# Reading a nanobody interface, one mutation at a time

Target, a MoaD/ThiS family protein: MPIHVKLFGDLRKKVDETISGTASLRLNVDDPEIERISDFLKKFNIGENEVYHIFVNTRYAGLTKKVKDGDKVSLFPANMSVLYKWYFKREENE

Starting binder, a nanobody: QVQLQESGGGLVQPGGSLRLSCAASGTTFYLGRAGWYRQAPGKERELVASIYDGRYDFYAESVEGRFTISRDNVKNTLYLQMNSLKPEDTAMYYCRDKETDSWGQGTQVTVSS

Modelled complex:
């Protein structure tokens, strides 16, 4: 089971320069060399200053957060607003 | 140089399925970074799905869960399995090898309601 990554905003263009529009880019990552968020950033040449919000399994995270198969990661650029409550409403699973 | 030929397009009803193929030929074939793009009339070409190093699959949000990209290294062929097709999926579909920045000529997919 891979790591599931969503890239938002201009971060998507680091993966594919032809991307336009506003929808997220969805990635399945099956690469054992990716152990932390920073490893993913390095792989796609994403500068640490280009990522402002990182979420792992609906929780806010940092660059050194360890990731494993099945984790859900969202990466937002510095110039994009995020409504934390709206984005993570599933946190309250009954 | 890599030469790319798409096939498998056609006319299909909403909810139907199609499988696109992209045959690659040349002196060296390795679709390590390759993808499918589409262009509807009057719109910009957009990414549909791609692979990178055999360890990463990328999908546009609009097709996630419905389309699957894959490759067959023996046949040097990239595939796009398209399920649950919708009229908005109607477009010319292109294969691209990112290693050589090569494009095929396209195959038409038409989903008629």
């Amino acid at each position: 089971m891979p790591i599931h990554v969503k890239l938002f905003g201009d971060l998507r263009k680091k993966v594919d320069e032809t991307i336009s529009g506003t929808a997220s880019l969805r990635l399945n990552v099956d690469d054992p060399e990716i152990e932390r968020i920073s490893d993913f950033l390095k792989k796609f040449n994403i500068g640490e200053n280009e990522v402002y919000h990182i979420f792992v399994n609906t929780r806010y995270a940092g660059l050194t957060k360890k990731v494993k198969d099945g984790d859900k990661v969202s990466l937002f650029p510095a110039n994009m607003s995020v409504l934390y409550k709206w984005y993570f409403k599933r946190e309250e699973n009954e | 140089q890599v030469q790319l030929q798409e096939s498998g397009g056609g006319l299909v009803q909403p909810g139907g399925s199609l499988r696109l193929s992209c045959a690659a030929s040349g002196t060296t074939f390795y679709l390590g970074r390759a993808g499918w793009y589409r262009q509807a009339p009057g719109k910009e070409r957009e990414l549909v799905a791609s692979i990178y190093d055999g360890r990463y699959d990328f999908y546009a949000e609009s097709v996630e869960g419905r389309f699957t990209i894959s490759r067959d290294n023996v046949k040097n062929t990239l595939y796009l399995q398209m399920n649950s097709l919708k009229p908005e999926d109607t477009a010319m579909y292109y294969c691209r090898d990112k290693e050589t920045d090569s494009w095929g000529q396209g195959t038409q997919v038409t989903v008629s309601s």

Proteins of this family are typically small sulfur carriers with a ubiquitin-like fold. Everything below, structures and binding effects alike, is computed; none of it has been measured at the bench. Binder residues are numbered straight along the chain shown, not by an antibody scheme.

The site centres on a target strand, Leu25 to Val29. The binder's second loop (CDR2) runs beside it, with backbone hydrogen bonds from binder Arg55, Asp57 and Tyr59 to target Asp30, Asn28 and Arg26. Around that strand lie a greasy patch (Val15, Leu25, Leu27, Phe44), a positive Lys43, and a loop carrying the acids Asp16 and Glu17. Binder Phe58 sits on the greasy patch, Tyr56 spans Val29, Asp31, Lys43 and Phe44, and Tyr52 touches Phe44. Binder Asp53 pairs with Lys43. From the third loop (CDR3), Arg96 and Lys98 reach Glu17 and Asp16, while the framework residues Glu61 and Glu64 hold Arg26.

Each mutant is compared with the parent sequence, meaning the best design up to that point.

## p.Tyr56His

It is through p.Tyr56His that the binder is modified, and its predicted affinity for the target falls sharply. In the parent sequence, Tyr56 lies against target Val29, Asp31, Lys43 and Phe44 and hydrogen-bonds to Asp31. The mutant has no reliable modelled placement, so its new contacts can't be read. Histidine is smaller and more polar than tyrosine, which probably suits this mixed surface less well. Tyr56 stays.

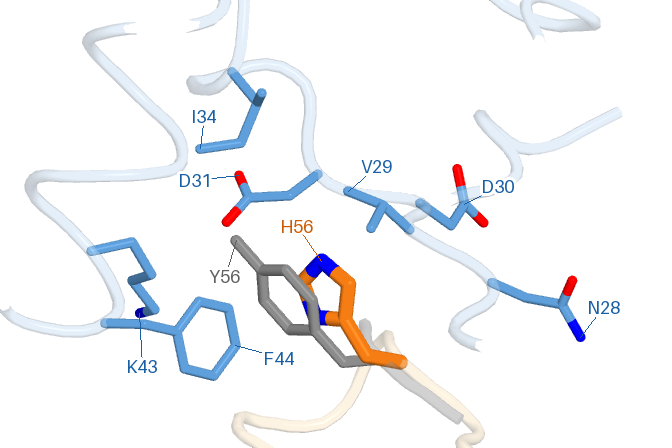
p.Tyr56His laid onto the earlier pose, with the old side chain in gray, the new one in orange and target residues including Val29, Asp31, Lys43 and Phe44 in blue. In every panel, a dashed line is a polar contact in that particular model; only those that persist from model to model count as bonds in the text.

## p.Tyr56Leu

Entry note: the p.Tyr56Leu variant of this binder is predicted to bind the target far less tightly than the parent sequence. Leucine is greasy enough for Val29 and Phe44, but it has no polar group with which to replace the hydrogen bond to target Asp31. That loss may contribute, though the model offers no trustworthy pose to confirm it. The parent sequence is unchanged.

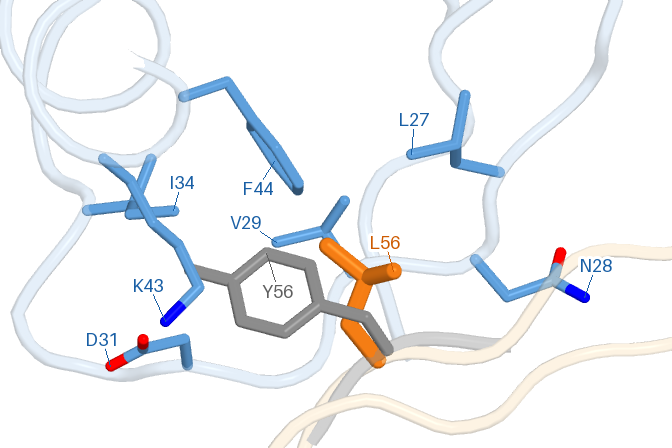
p.Tyr56Leu beside target residues including Val29, Asp31, Lys43 and Phe44.

## p.Tyr56Asp with p.Asp57Ala

The paired p.Tyr56Asp and p.Asp57Ala change seems to hurt predicted binding badly. One mutation swaps the tyrosine for a small acid; the other trims Asp57, whose backbone bonds to target Asn28 and whose side chain rests on it. An acid at 56 would bring negative charge close to target Asp31, a likely source of repulsion. Still, the two mutations arrive together and the interface is not modelled with confidence, so the damage can't be divided between them. Neither is kept.

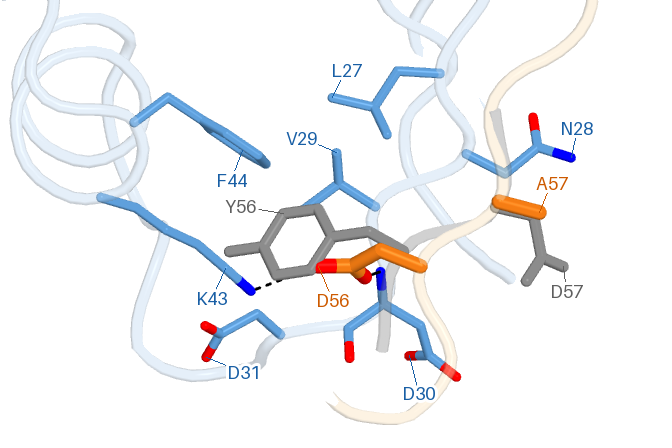
p.Tyr56Asp and p.Asp57Ala near target residues including Asn28, Val29, Asp31, Lys43 and Phe44.

## p.Tyr56Pro

Our model suggests that p.Tyr56Pro strongly hinders recognition of the target. Proline lacks both the aromatic ring that lies against Val29 and Phe44 and the hydroxyl of tyrosine, and it is also rigid, so the loop itself may be disturbed. With the binding pose uncertain, that remains an inference. Tyr56 is retained.

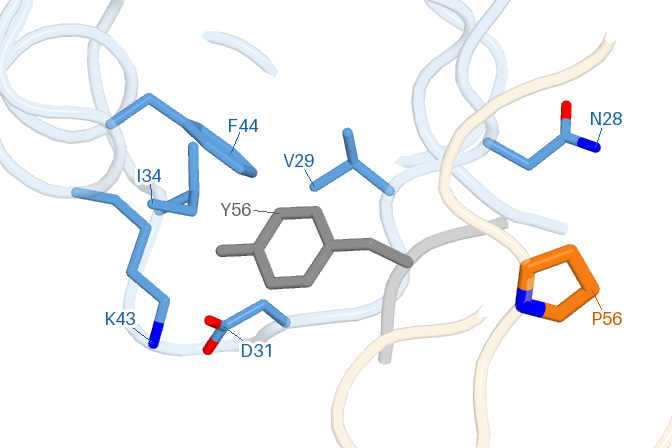
p.Tyr56Pro laid onto the earlier pose, with target residues including Val29, Asp31, Lys43 and Phe44.

## p.Tyr52Asp

p.Tyr52Asp is worth a look, because it is predicted to impair binding to the target, plainly though not drastically. Tyr52 sits in CDR2 with its ring against target Phe44. In the mutant, residue 52 keeps no lasting contact with the target. A short, charged side chain is a poor partner for an aromatic ring, which probably explains the loss. The mutation is dropped.

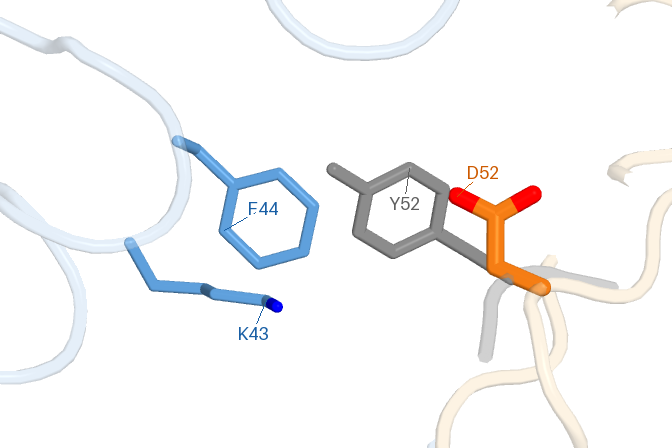
p.Tyr52Asp facing target Lys43 and Phe44.

## p.Phe58Arg

p.Phe58Arg is likely, relative to the parent sequence, strongly detrimental to binding the target, according to the model. Phe58 is buried against target Val15, Leu25, Leu27 and Phe44, the greasiest part of the site. Arginine would put a positive charge there, and burying charge among oily side chains is costly. No dependable pose emerges for the mutant, so where the arginine goes is unknown. Phe58 remains.

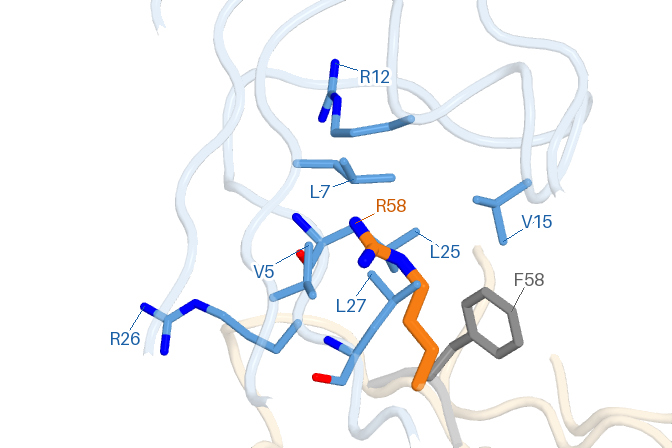
p.Phe58Arg laid onto the earlier pose, among target residues including Val15, Leu25, Arg26 and Leu27.

## p.Tyr52Gln with p.Arg55His

It is through p.Tyr52Gln and p.Arg55His together that the binder is modified, and its predicted affinity for the target rises. Gln52 gives up the ring contact with Phe44 and only grazes Lys43 and Phe44. Residue 55 keeps its backbone bond to target Asp30 and its contact with Asp30 and Asp31, while the new histidine side chain adds a hydrogen bond to the backbone of Asp30. That extra bond may be what helps, but the pair was not separated, so neither mutation earns sole credit. Both are carried forward into the new parent sequence.

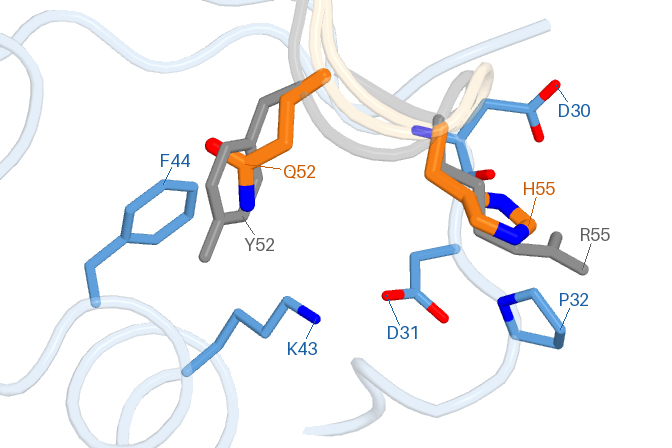
p.Tyr52Gln and p.Arg55His near target Asp30, Asp31, Pro32, Lys43 and Phe44.

## p.Asp57Phe

Entry note: the p.Asp57Phe variant of this binder is predicted to bind the target less tightly than the parent sequence. Residue 57 holds target Asn28 through its backbone, and that bond survives the mutation. The listed contacts therefore don't explain the drop. Asp57 stays in place.

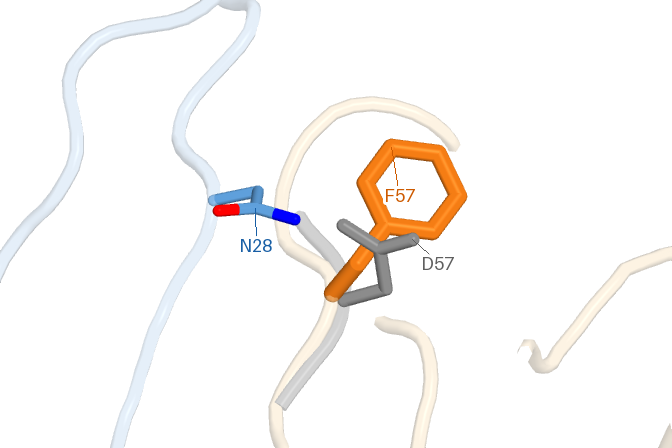
p.Asp57Phe beside target Asn28.

## p.Asp53Gly

The p.Asp53Gly change seems to hurt predicted binding. In this parent sequence, Asp53 only just reaches target Lys43, and glycine, with no side chain, doesn't reach it at all. Elsewhere, binder Asp57 now rests on Asn28, but Glu61 loses a hydrogen bond to Ser24. Losing a negative charge near Lys43 may account for part of the decline. The mutation is not kept.

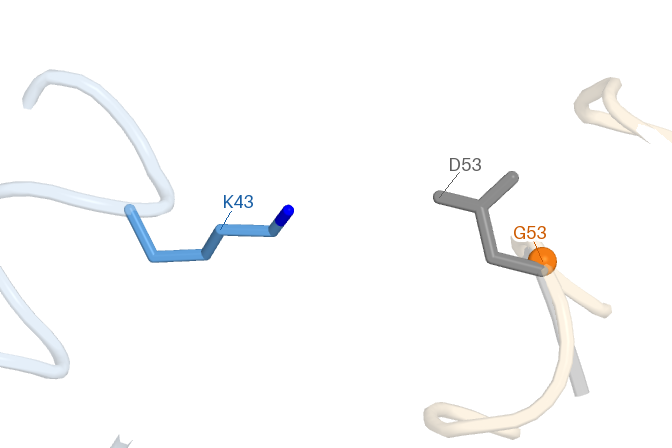
p.Asp53Gly near target Lys43.

## p.Asp53Met

Our model suggests that p.Asp53Met greatly hinders recognition of the target. Methionine replaces the acid facing Lys43 with a longer, uncharged, oily side chain, which has no means of pairing with a positive lysine. Because Asp53 was making only slight contact here, that seems too little to explain so large a drop, and the mutant's own pose is unclear. Asp53 is retained.

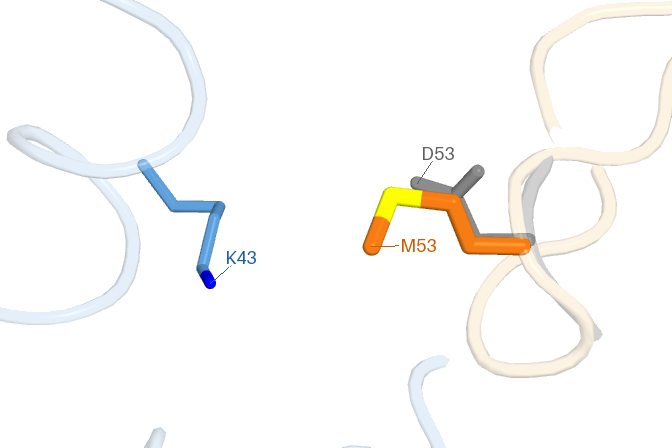
p.Asp53Met near target Lys43.

## p.Phe58Val

p.Phe58Val is worth a look, because it is predicted to improve binding to the target. Valine is smaller than phenylalanine but still greasy. It keeps the contacts with target Val15, Leu25 and Leu27 and lets go of Phe44. Meanwhile the side chain of binder Lys98 gains a hydrogen bond to the backbone of Val15. A compact oily residue appears to suit this patch, perhaps with help from the new lysine bond. Val58 joins the parent sequence.

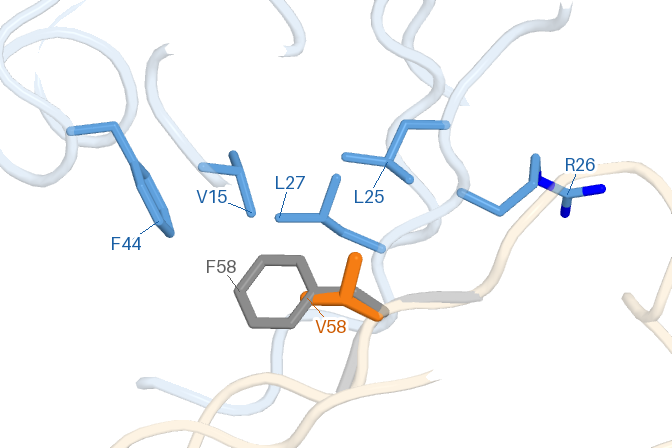
p.Phe58Val among target Val15, Leu25, Arg26, Leu27 and Phe44.

## p.Asp53Gly, on the new parent

p.Asp53Gly is likely, relative to the updated parent sequence, neutral for binding the target, by the model's estimate. Asp53 now forms a full salt bridge with target Lys43, and glycine removes it, yet the prediction hardly moves. The bridge may be worth little here, perhaps because it is exposed to water. With no gain to justify a swap, Asp53 stays.

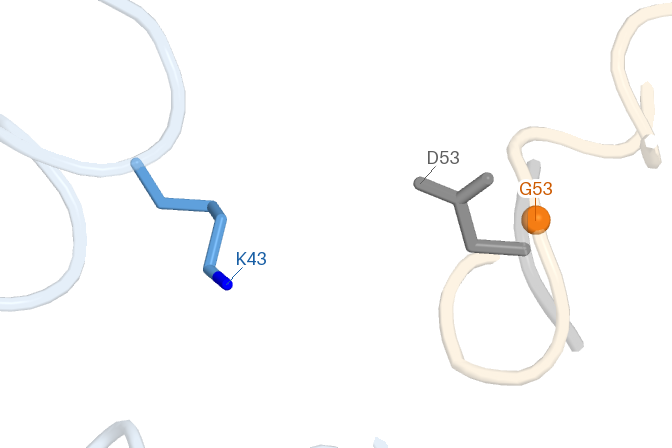
p.Asp53Gly near target Lys43, in the updated design.

## p.Lys98Met

It is through p.Lys98Met that the binder is modified, and its predicted affinity for the target falls steeply. Lys98, in CDR3, makes a salt bridge with target Asp16 and a hydrogen bond to the backbone of Val15. Uncharged methionine can make neither, and merely brushes Val15. Nearby, Arg96 loses its salt bridge with Glu17, and Leu47 shifts its contact from Asp16 to Leu25. Losing positive charge opposite an acidic loop is the likeliest cause. Lys98 is kept.

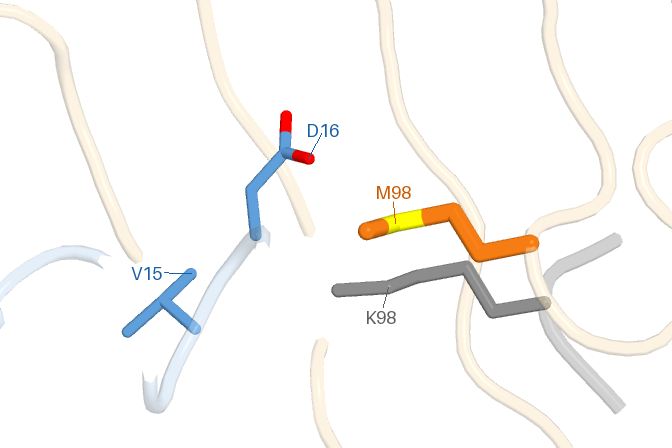
p.Lys98Met beside target Val15 and Asp16.

## p.Asp57Glu

Entry note: the p.Asp57Glu variant of this binder is predicted to bind the target more tightly than the parent sequence. Glutamate keeps the negative charge and is slightly longer. The backbone bond to target Asn28 is the same before and after, so the contacts give no reason for the gain. Glu57 is carried forward.

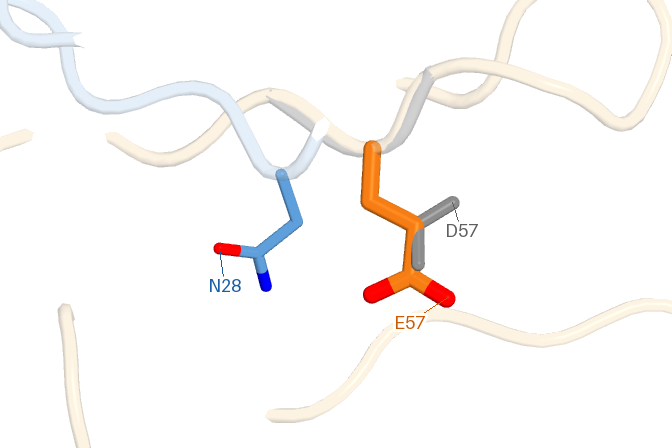
p.Asp57Glu beside target Asn28.

## p.His55Gln with p.Arg96Asn

The paired p.His55Gln and p.Arg96Asn change seems to hurt predicted binding severely. Gln55 keeps the backbone bond to target Asp30 but loses the side-chain bond and the close contact with Asp30 and Asp31. Asn96, short and uncharged, can't maintain the salt bridge with Glu17. Other contacts go too: Leu47 with Ile19, Asp53 with Lys43, and the hydrogen bond from Tyr56 to Asp31. The shares of the two mutations can't be told apart, and both are left out.

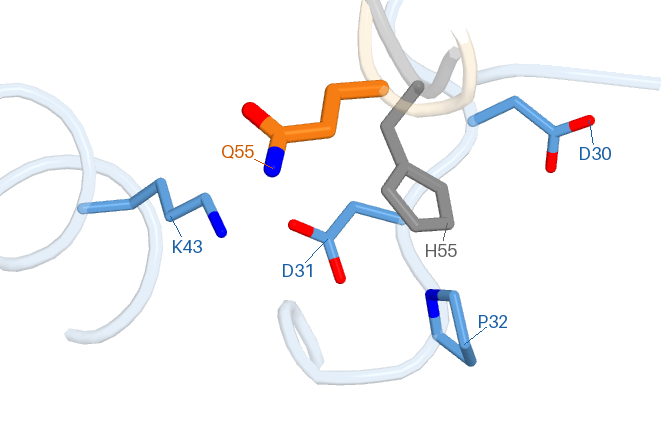
p.His55Gln near target Asp30, Asp31, Pro32 and Lys43.

## p.Tyr56Asn

Our model suggests that p.Tyr56Asn markedly hinders recognition of the target. Asparagine is polar and could in principle hydrogen-bond, but it is much smaller than tyrosine and has no ring to cover Val29 and Phe44. That missing bulk is a plausible reason, although the mutant's pose is too uncertain to check. Tyr56 holds its place.

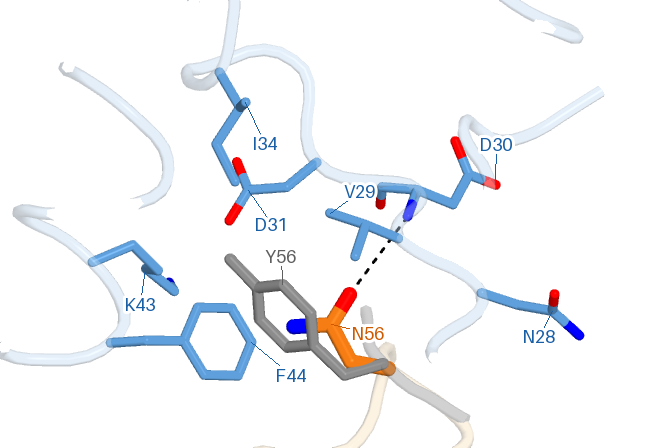
p.Tyr56Asn near target residues including Val29, Asp31, Lys43 and Phe44.

## p.Arg96Gln

p.Arg96Gln is worth a look, because it is predicted to impair binding to the target. Here residue 96 changes alone. Glutamine is polar but uncharged, so the salt bridge with target Glu17 disappears, and Lys98 also loses its bond to the backbone of Val15. The missing positive charge probably matters. Arg96 stays.

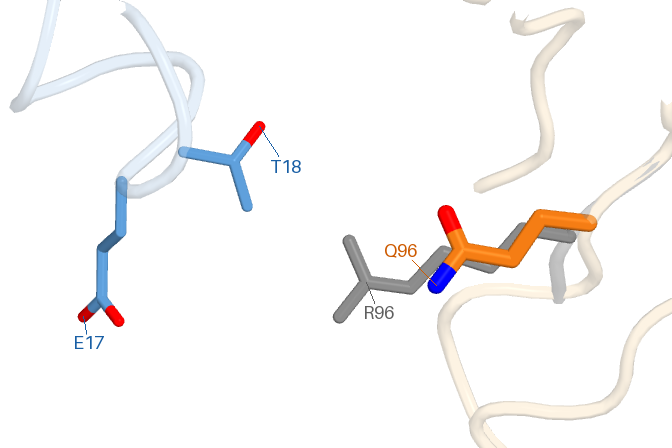
p.Arg96Gln near target Glu17 and Thr18.

## The resulting design

The best design carries p.Tyr52Gln, p.Arg55His, p.Asp57Glu and p.Phe58Val, and is predicted to bind far better than the starting binder: QVQLQESGGGLVQPGGSLRLSCAASGTTFYLGRAGWYRQAPGKERELVASIQDGHYEVYAESVEGRFTISRDNVKNTLYLQMNSLKPEDTAMYYCRDKETDSWGQGTQVTVSS

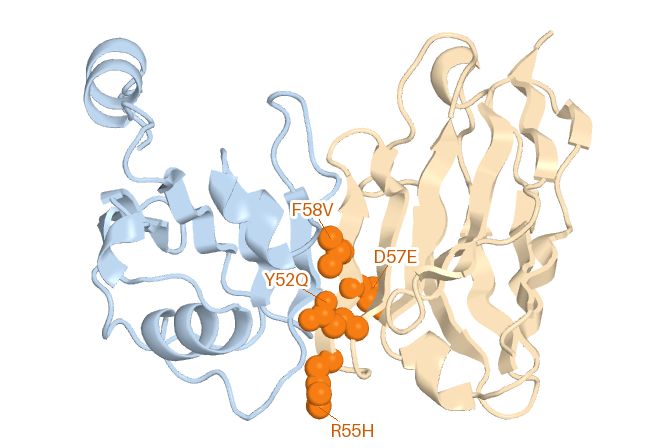
The whole final complex, with the target in pale blue, the binder in pale orange and the changed side chains as orange spheres.

## What this target wants from a binder

The predictions favor a tyrosine at 56 above all: histidine, leucine, proline and asparagine each cost a great deal alone, and aspartate did so alongside a second mutation. The spot seems to need an aromatic ring and a polar group together.

At 58, facing Val15, Leu25 and Leu27, they favor a compact greasy side chain. Valine beats phenylalanine, and arginine is to be avoided.

Opposite the acidic loop, they favor positive charge: lysine at 98 for Asp16, and arginine at 96 for Glu17. Neutral replacements lose ground at both, although asparagine at 96 was tried only in a pair.

Other positions call for more caution. Glutamate at 57 is preferred to aspartate, and phenylalanine did worse than aspartate, for reasons the contacts don't show. Histidine at 55 looks useful beside Asp30, but it was only ever tested with a partner mutation, as was glutamine at 52; aspartate at 52 is best avoided. At 53, methionine is a poor choice, while glycine ranged from harmful to neutral depending on the parent sequence.

Finally, Glu61 and Glu64 keep their salt bridges with Arg26 in the final model. Neither was varied, so their importance is a reasonable guess from charge, not a tested lesson.